Side-chain replacements in a nanobody against a bacterial zinc-binding domain

The target is a bacterial protein annotated as probably containing a zinc-binding domain, and the sequence used may be just one domain of it.

Target sequence: MESRFEPRVLICSECHEEFAFTVAAQQYFAERGYTEDPKRCKACHMRYKKSQRDQHHPEPVAQNSSDPE

Starting nanobody: QVQLVESGGGSVQAGGSLRLSCAASGSSIRDFLMGWYRQAPGKQRELVAAIDVYGKEKYADFVKGRFTISRDNAKNTVYLQMNSLKPEDTAVYYCKATRLSLYVPGELLHYWGQGTQVTVSS

Structure prediction before any mutation:
């Protein structure tokens, strides 16, 4: 049976606000073999990723501002 | 377009139990993530529990096994079973329904109930 994704609403574990788990994001997860739902909304996920880089004292790099959504 | 009415609040002694109900009208809750929030005087409103359209439950850390959220789509109602109540659980409890808009991509629609008071005496 071919799976058909529907948009879903989840709760962010960081900010506790509702966020969309879009069909596009679900397709991305399926393609990479991810079976668990995202824990963080996009904003909190990006904030978490930045804090990990800052902990490791990374070289200053140009922020890739061309990935808006 | 969705109206939410909470009930079941009241006063209980510490260690007691209450069951809150959130009755929805105007639309079926089948397509909504349903949540309970609370606000004590002078504090920010905070998540207590949520249940998604597949029945997956999420709880705030302070709940730690004391509360259980459930949904009954046939009755268009969401419940919060509260056990082992503590004075710090005293707050107004709000029901919230959230869905994705069918018309504006990526937009979330939120609906709130009026709240029901829970008071836990020591």
């Amino acid at each position: 049976m071919e799976s058909r994704f529907e948009p879903r609403v989840l709760i962010c574990s960081e900010c506790h606000e509702e966020f969309a788990f879009t069909v596009a994001a679900q397709q991305y997860f399926a393609e990479r073999g991810y079976t668990e739902d995202p824990k963080r909304c996009k904003a909190c996920h990006m904030r978490y990723k930045k804090s990990q880089r800052d902990q490791h004292h990374p070289e200053p790099v140009a922020q890739n501002s061309s990935d808006p959504e | 377009q969705v109206q939410l009415v909470e009930s079941g609040g009241g006063s209980v002694q510490a260690g007691g139990s209450l069951r809150l109900s959130c009755a929805a009208s105007g639309s079926s809750i089948r397509d909504f993530l349903m949540g309970w929030y609370r606000q004590a005087p002078g504090k920010q409103r905070e998540l207590v529990a949520a249940i998604d359209v597949y029945g997956k439950e999420k709880y705030a850390d302070f709940v730690k096994g004391r509360f259980t959220i459930s949904r009954d789509n046939a009755k268009n109602t969401v419940y919060l079973q509260m056990n082992s109540l503590k004075p710090e659980d005293t707050a107004v409890y709000y029901c919230k329904a959230t869905r994705l808009s069918l018309y504006v991509p990526g937009e979330l629609l939120h609906y709130w109930g009026q709240g029901t008071q829970v008071t836990v005496s020591s």

The site covered target strand residues Arg8 to Cys12, His16 and Glu18 to Ala20, with Glu6, Pro7, Ser13, Thr22, Asp37 and Lys39 in loops. Numbering runs sequentially along each chain, with no antibody scheme. All structures and binding outcomes here were computed, and none was measured. Each trial was built on, and compared with, the best design so far, called the parent sequence.

In trial 1, F32L/L33V/K56R yielded a far looser predicted binder. In the parent sequence, the binder's Leu33 in CDR1 lay against target Val9, Leu10 and Ile11, its Lys56 in CDR2 formed a salt bridge with target Asp37, and its Phe32 had no steady contact. The variant could not be placed reliably, and no single replacement could be blamed.

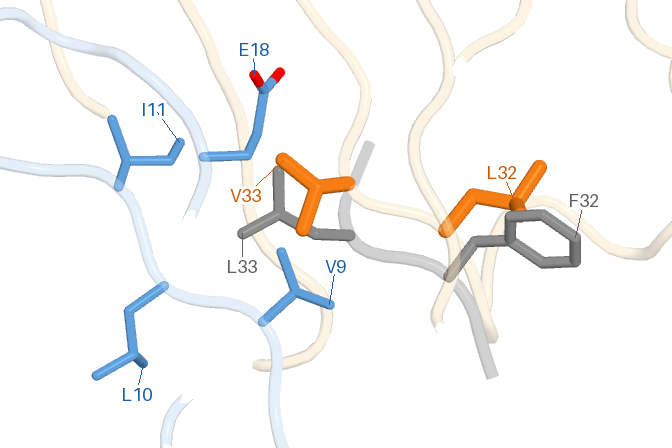
L33V and F32L near target Val9, Leu10, Ile11 and Glu18, with old side chains gray, new ones orange and target residues blue. Dashes in these pictures mark polar contacts in a single prediction; the discussion ignores those that don't recur across predictions.

Trial 2 was L108M/H110W, and the predicted consequence was greatly weakened binding. Both binder positions are in CDR3, where Leu108 had touched target Glu18 and Phe19, and His110 had touched Glu18. No dependable pose emerged, so crowding by the larger tryptophan was only a guess.

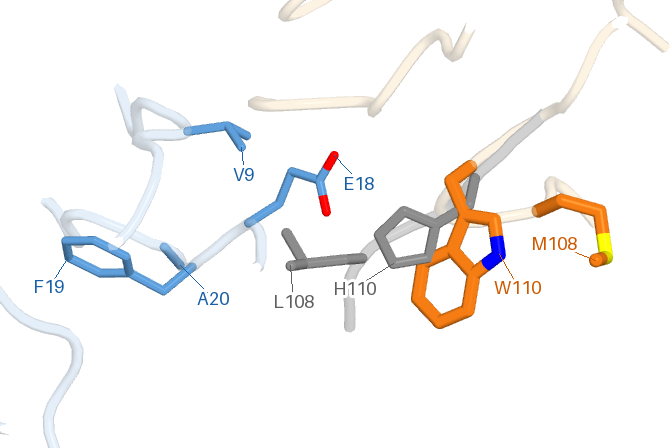
L108M and H110W laid onto the earlier pose, with target Val9, Glu18, Phe19 and Ala20.

With L100S/L108K in trial 3, computed affinity fell far below that of the parent sequence. The binder's Leu100, also in CDR3, had covered target Pro7, Val9 and Ala20. The variant's position was uncertain, but making two leucines polar at once plausibly cost hydrophobic contact.

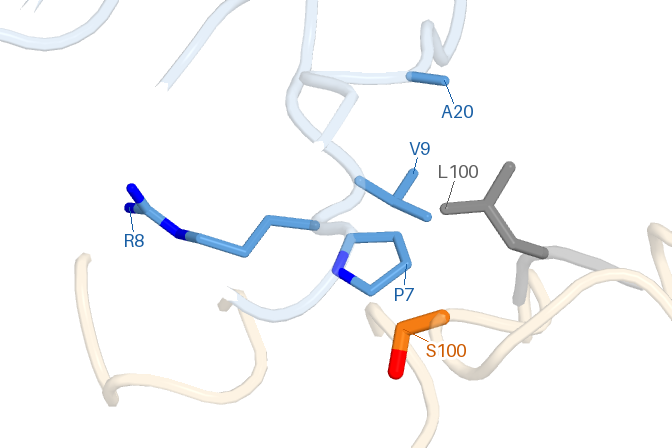
L100S laid onto the earlier pose, with target Pro7, Arg8, Val9 and Ala20.

In silico, the K58Y/L100A variant of trial 4 improved in affinity. Tyr58 in the binder's CDR2 kept the lysine's contact with target Ile11 but gave up its hydrogen bonds to the Ile11 backbone and Ser13. Ala100 retained only target Pro7, while binder Leu102 now reached Pro7 and Leu108 reached Ala20. The Lys56 salt bridge and His110 contact were lost. Better nonpolar packing may have outweighed these losses, though neither replacement was tested alone. This became the parent sequence.

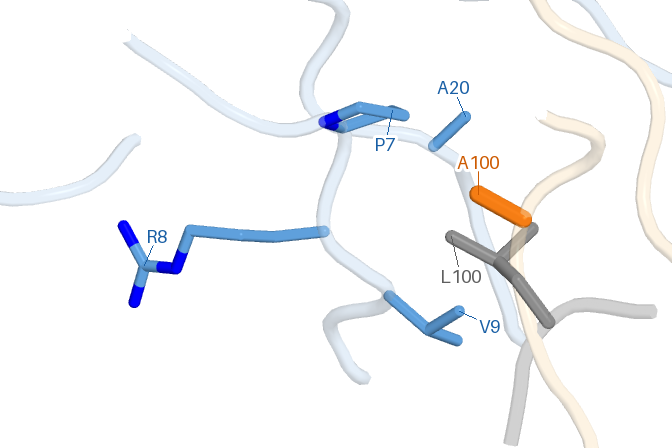
L100A with target Pro7, Arg8, Val9 and Ala20.

V53S, applied in trial 5, gave a tighter modelled binder. Neither valine nor serine at this CDR2 position contacted the target steadily, yet binder Leu33 gained a contact with target Glu18, and Leu108 gained one with Val9. The effect was probably indirect, perhaps through how the loop settled. Ser53 was carried forward.

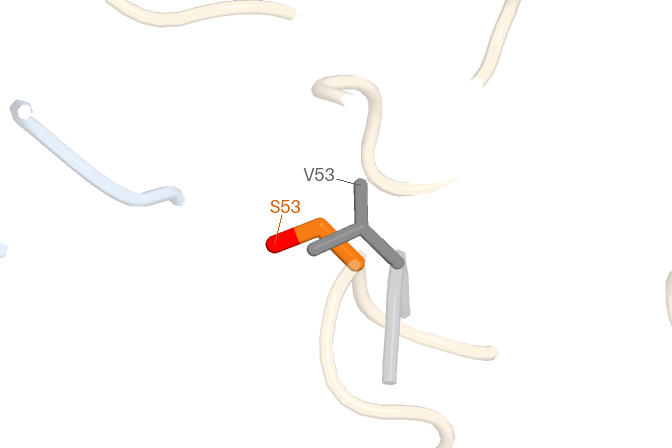
V53S, with no target residue close enough to be drawn.

The expected result of A100W/L108I, trial 6, was much weaker binding. The binder's Trp100 reached beyond target Pro7 to Ala20 and Thr22, but Ile108 kept only Phe19, where leucine had spanned Val9, Glu18, Phe19 and Ala20. Binder Leu102 lost Pro7, and both Leu33 and a hydrogen bond from His110 let go of Glu18. The large ring, the differently branched isoleucine or both may have displaced CDR3.

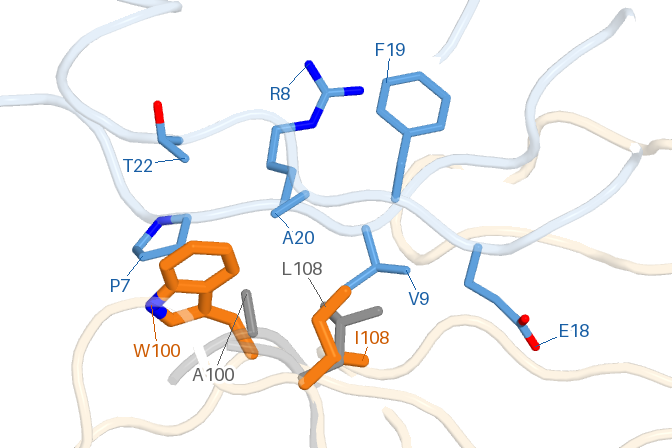
L108I and A100W with target Pro7, Arg8, Val9, Glu18, Phe19, Ala20 and Thr22.

For L102K in trial 7, predicted affinity was essentially retained. The binder's leucine had rested on target Pro7, whereas lysine only grazed Glu6, suggesting that this contact contributed little. The parent sequence stayed as it was.

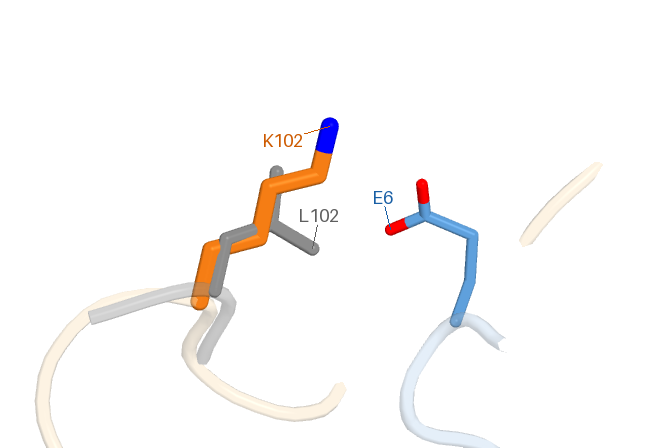
L102K near target Glu6, with the old binder laid onto the new pose.

In trial 8, the computed affinity of L33I/T98D/G106D declined steeply. In the binder's CDR3, Thr98 had touched target Val9 and hydrogen-bonded to Glu18, while Gly106 was marginal to the interface. No trustworthy pose was found. An aspartate beside Glu18 could have been repelled, but the simultaneous change to Leu33 left the cause open.

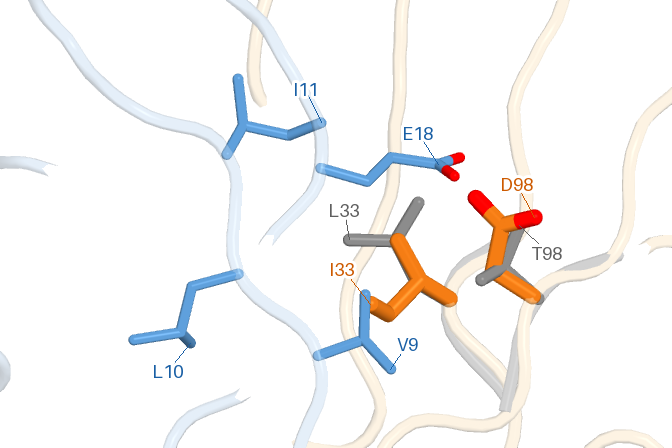
L33I and T98D laid onto the earlier pose, with target Val9, Leu10, Ile11 and Glu18.

Trial 9, D31R/S101P, yielded a binder predicted to be about equivalent to the parent sequence. The binder's Asp31 in CDR1 had sat near the like-charged target Glu6, and arginine turned that into a salt bridge. Position 101 only brushed target Pro7 before and after. The charge pair brought no net gain, possibly because exposed salt bridges compete with water, and neither replacement was kept.

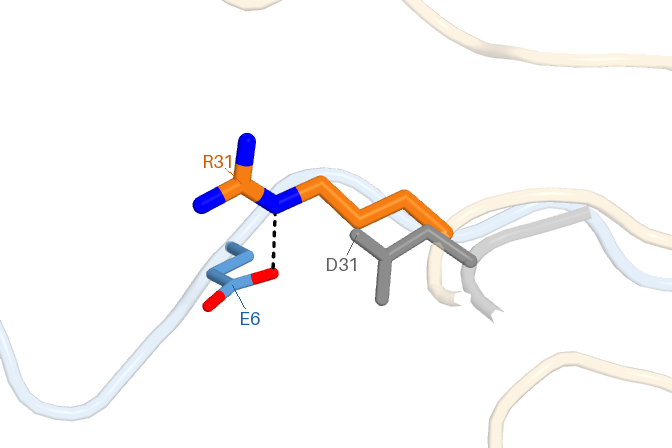
D31R with target Glu6.

K96E came in trial 10, and its modelled consequence was sharply weakened binding. Lys96 in the binder's CDR3 had formed a salt bridge with target Glu18, and glutamate put two negative charges together instead. The His110 hydrogen bond to Glu18 also went, and a new bridge from binder Asp52 to target Arg8 did not compensate. As a lone replacement, this was good evidence that charge mattered beside Glu18.

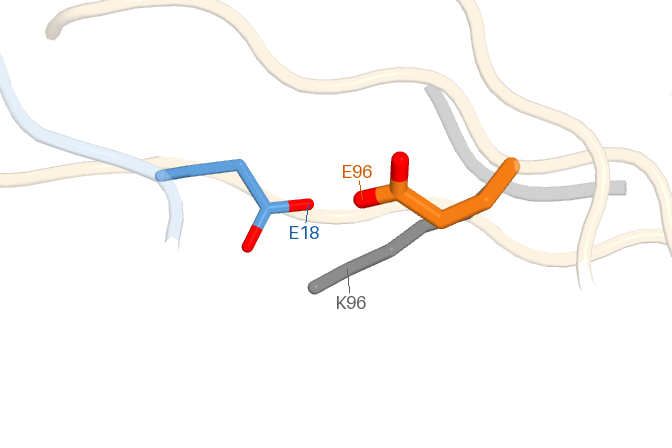
K96E with target Glu18.

Y54E, in trial 11, left expected affinity about where it was. The binder's Tyr54 in CDR2 had leaned on target Arg8, and glutamate kept that contact while adding a salt bridge. The bridge may simply have made up for losing the ring, and the replacement was not kept.

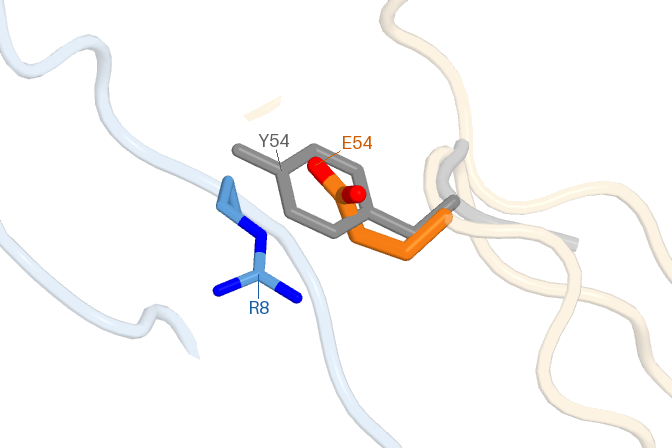
Y54E with target Arg8.

In silico, affinity dropped heavily for L33R/A100W/H110K in trial 12, which had no reliable pose. The binder's Leu33 had faced a largely hydrophobic patch, Ala100 had touched target Pro7, and His110 had hydrogen-bonded to Glu18. Arginine on that patch and bulk at position 100 were both plausible causes.

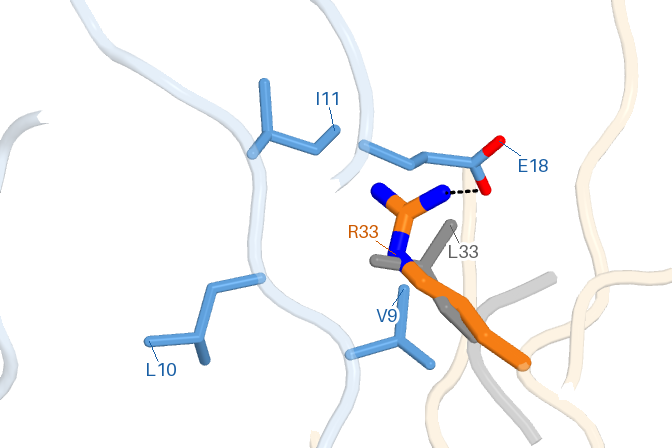
L33R with target Val9, Leu10, Ile11 and Glu18.

Applied in trial 13, L33I/T98N produced a much looser predicted binder, again without a settled position. The binder's Leu33 and Thr98 had both touched target Val9 and Glu18. Asparagine is neutral, so repulsion could not explain both this result and trial 8. The shared isoleucine or the loss of threonine could.

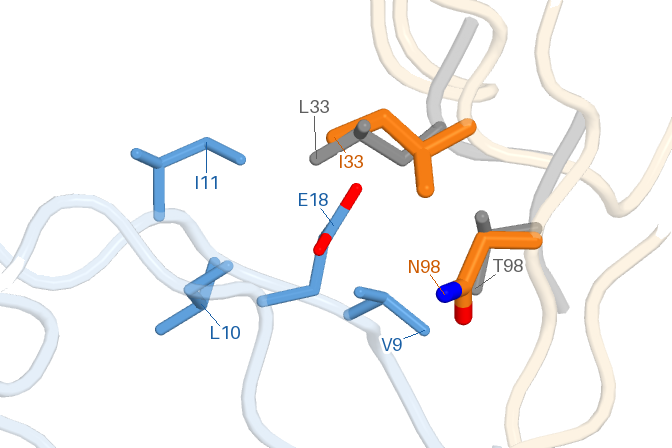
L33I and T98N with target Val9, Leu10, Ile11 and Glu18.

In trial 14, the computed effect of L33V/R99L was a large loss of binding. Of the leucine's four target partners, binder Val33 kept only Val9, which position 99 in CDR3 merely skimmed either way. Binder Leu108 lost Val9, and His110 lost its bond to Glu18. Valine, like isoleucine, branches next to the backbone and may have fitted poorly at position 33, although R99L could also have disturbed CDR3.

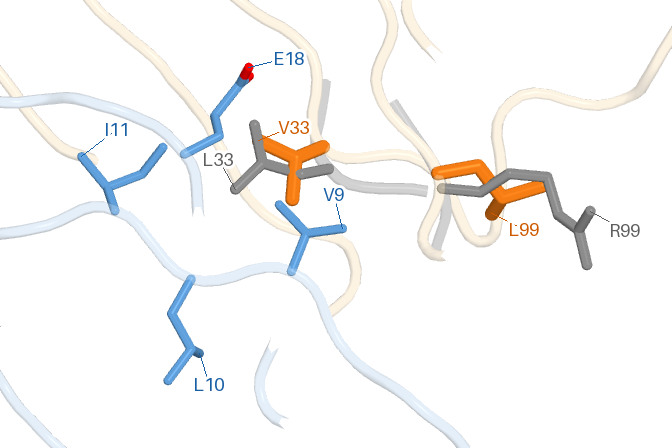
L33V and R99L with target Val9, Leu10, Ile11 and Glu18.

With D52V in trial 15, predicted affinity was diminished. The binder's Asp52 in CDR2 had lightly touched target Arg8, Val9 and Leu10. Valine skimmed only the last two, and binder Tyr54 gained a hydrogen bond to target Asp37. These contacts explained little, though an acid near Arg8 may have helped.

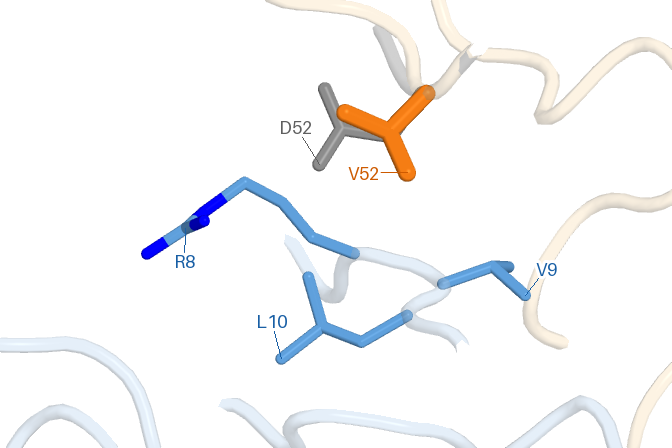
D52V with target Arg8, Val9 and Leu10.

The modelled affinity of A100Y, trial 16, declined greatly. The binder's tyrosine added target Ala20 to the Pro7 contact, and Asp52 gained a salt bridge with Arg8. However, the Leu33, Leu102 and His110 contacts lost in trial 6 disappeared again. This single replacement suggested that a large ring at position 100 was enough to unsettle the interface.

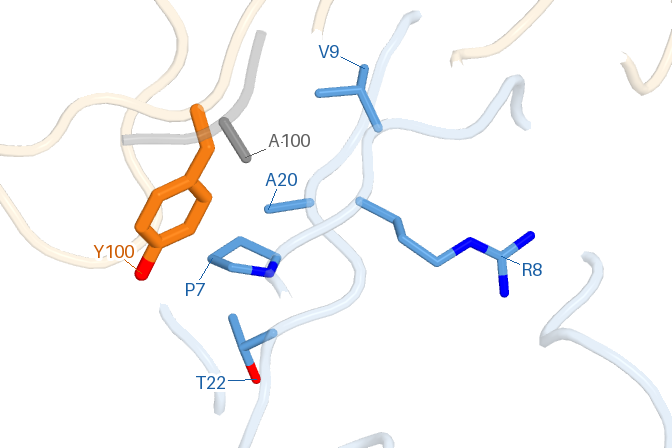
A100Y with target Pro7, Arg8, Val9, Ala20 and Thr22.

In trial 17, D31Y/L33A/Y54N yielded a tighter predicted binder. The binder's Tyr31 removed the like-charge pairing with target Glu6, lay against Glu6 and Arg8, and made a backbone-to-backbone hydrogen bond with Val9. Ala33 kept Val9 and Glu18 but released Leu10 and Ile11. Binder Asp52 took up both and hydrogen-bonded to the Ile11 backbone, while Asn54 touched Leu10 and hydrogen-bonded to Arg8 and Asp37. Binder Ala50 lost Ile11, Lys96 lost its packing against Glu18, and His110 lost its hydrogen bond. Smaller side chains may have let CDR1 and CDR2 approach the target strand more closely, but the credit could not be divided. All three were kept.

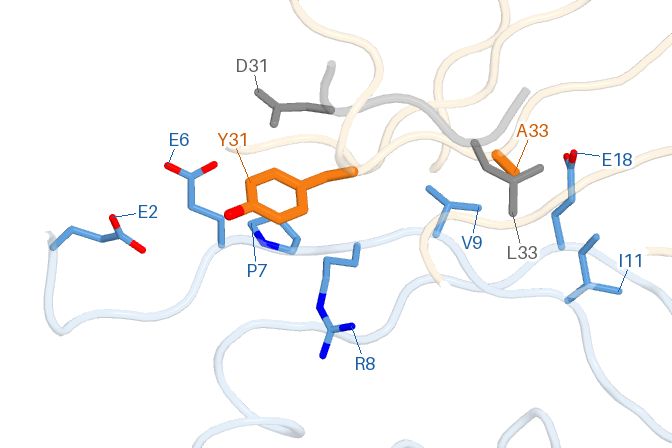
L33A and D31Y with target Glu2, Glu6, Pro7, Arg8, Val9, Ile11 and Glu18.

That made D31Y/L33A/V53S/Y54N/K58Y/L100A the best design overall, with a confidently modelled interface and far better predicted binding than the start.

Final nanobody: QVQLVESGGGSVQAGGSLRLSCAASGSSIRYFAMGWYRQAPGKQRELVAAIDSNGKEYYADFVKGRFTISRDNAKNTVYLQMNSLKPEDTAVYYCKATRASLYVPGELLHYWGQGTQVTVSS

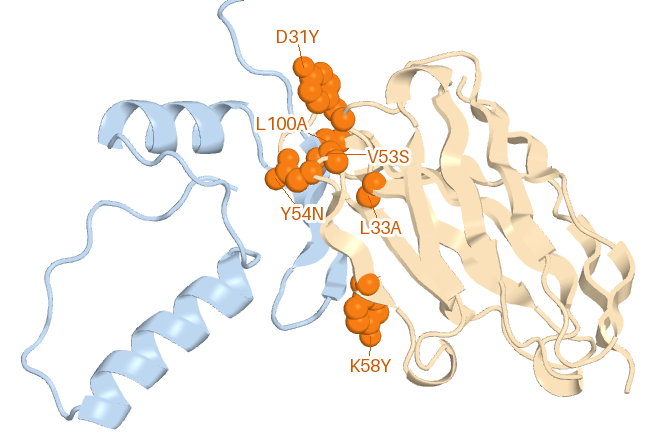
The whole final complex, with the target pale blue, the binder pale orange and side chains that differ from the start as orange spheres.

For this target, the predictions favored a close fit along the strand from Arg8 to Ile11. In the final model, binder Tyr31 and Ser53 hydrogen-bonded to the Val9 backbone, Asp52 to the Ile11 backbone, and the small polar Asn54 to Arg8 and Asp37, while the Tyr58 ring covered Ile11 and His16. Target Glu18 was best served by a positive Lys96 with Thr98 alongside, and the surface from Val9 across to Phe19 and Ala20 by the hydrophobic Leu108. Alanine suited binder positions 33 and 100, at least in the combinations tried.

The predictions argued most clearly against an acid at binder position 96, a large aromatic at 100 and valine at 52. Valine, isoleucine or arginine at 33, and replacements at 98, 108 or 110, also fared badly, but were only tried alongside other changes. Adding salt bridges to target Glu6 or Arg8 brought no predicted gain.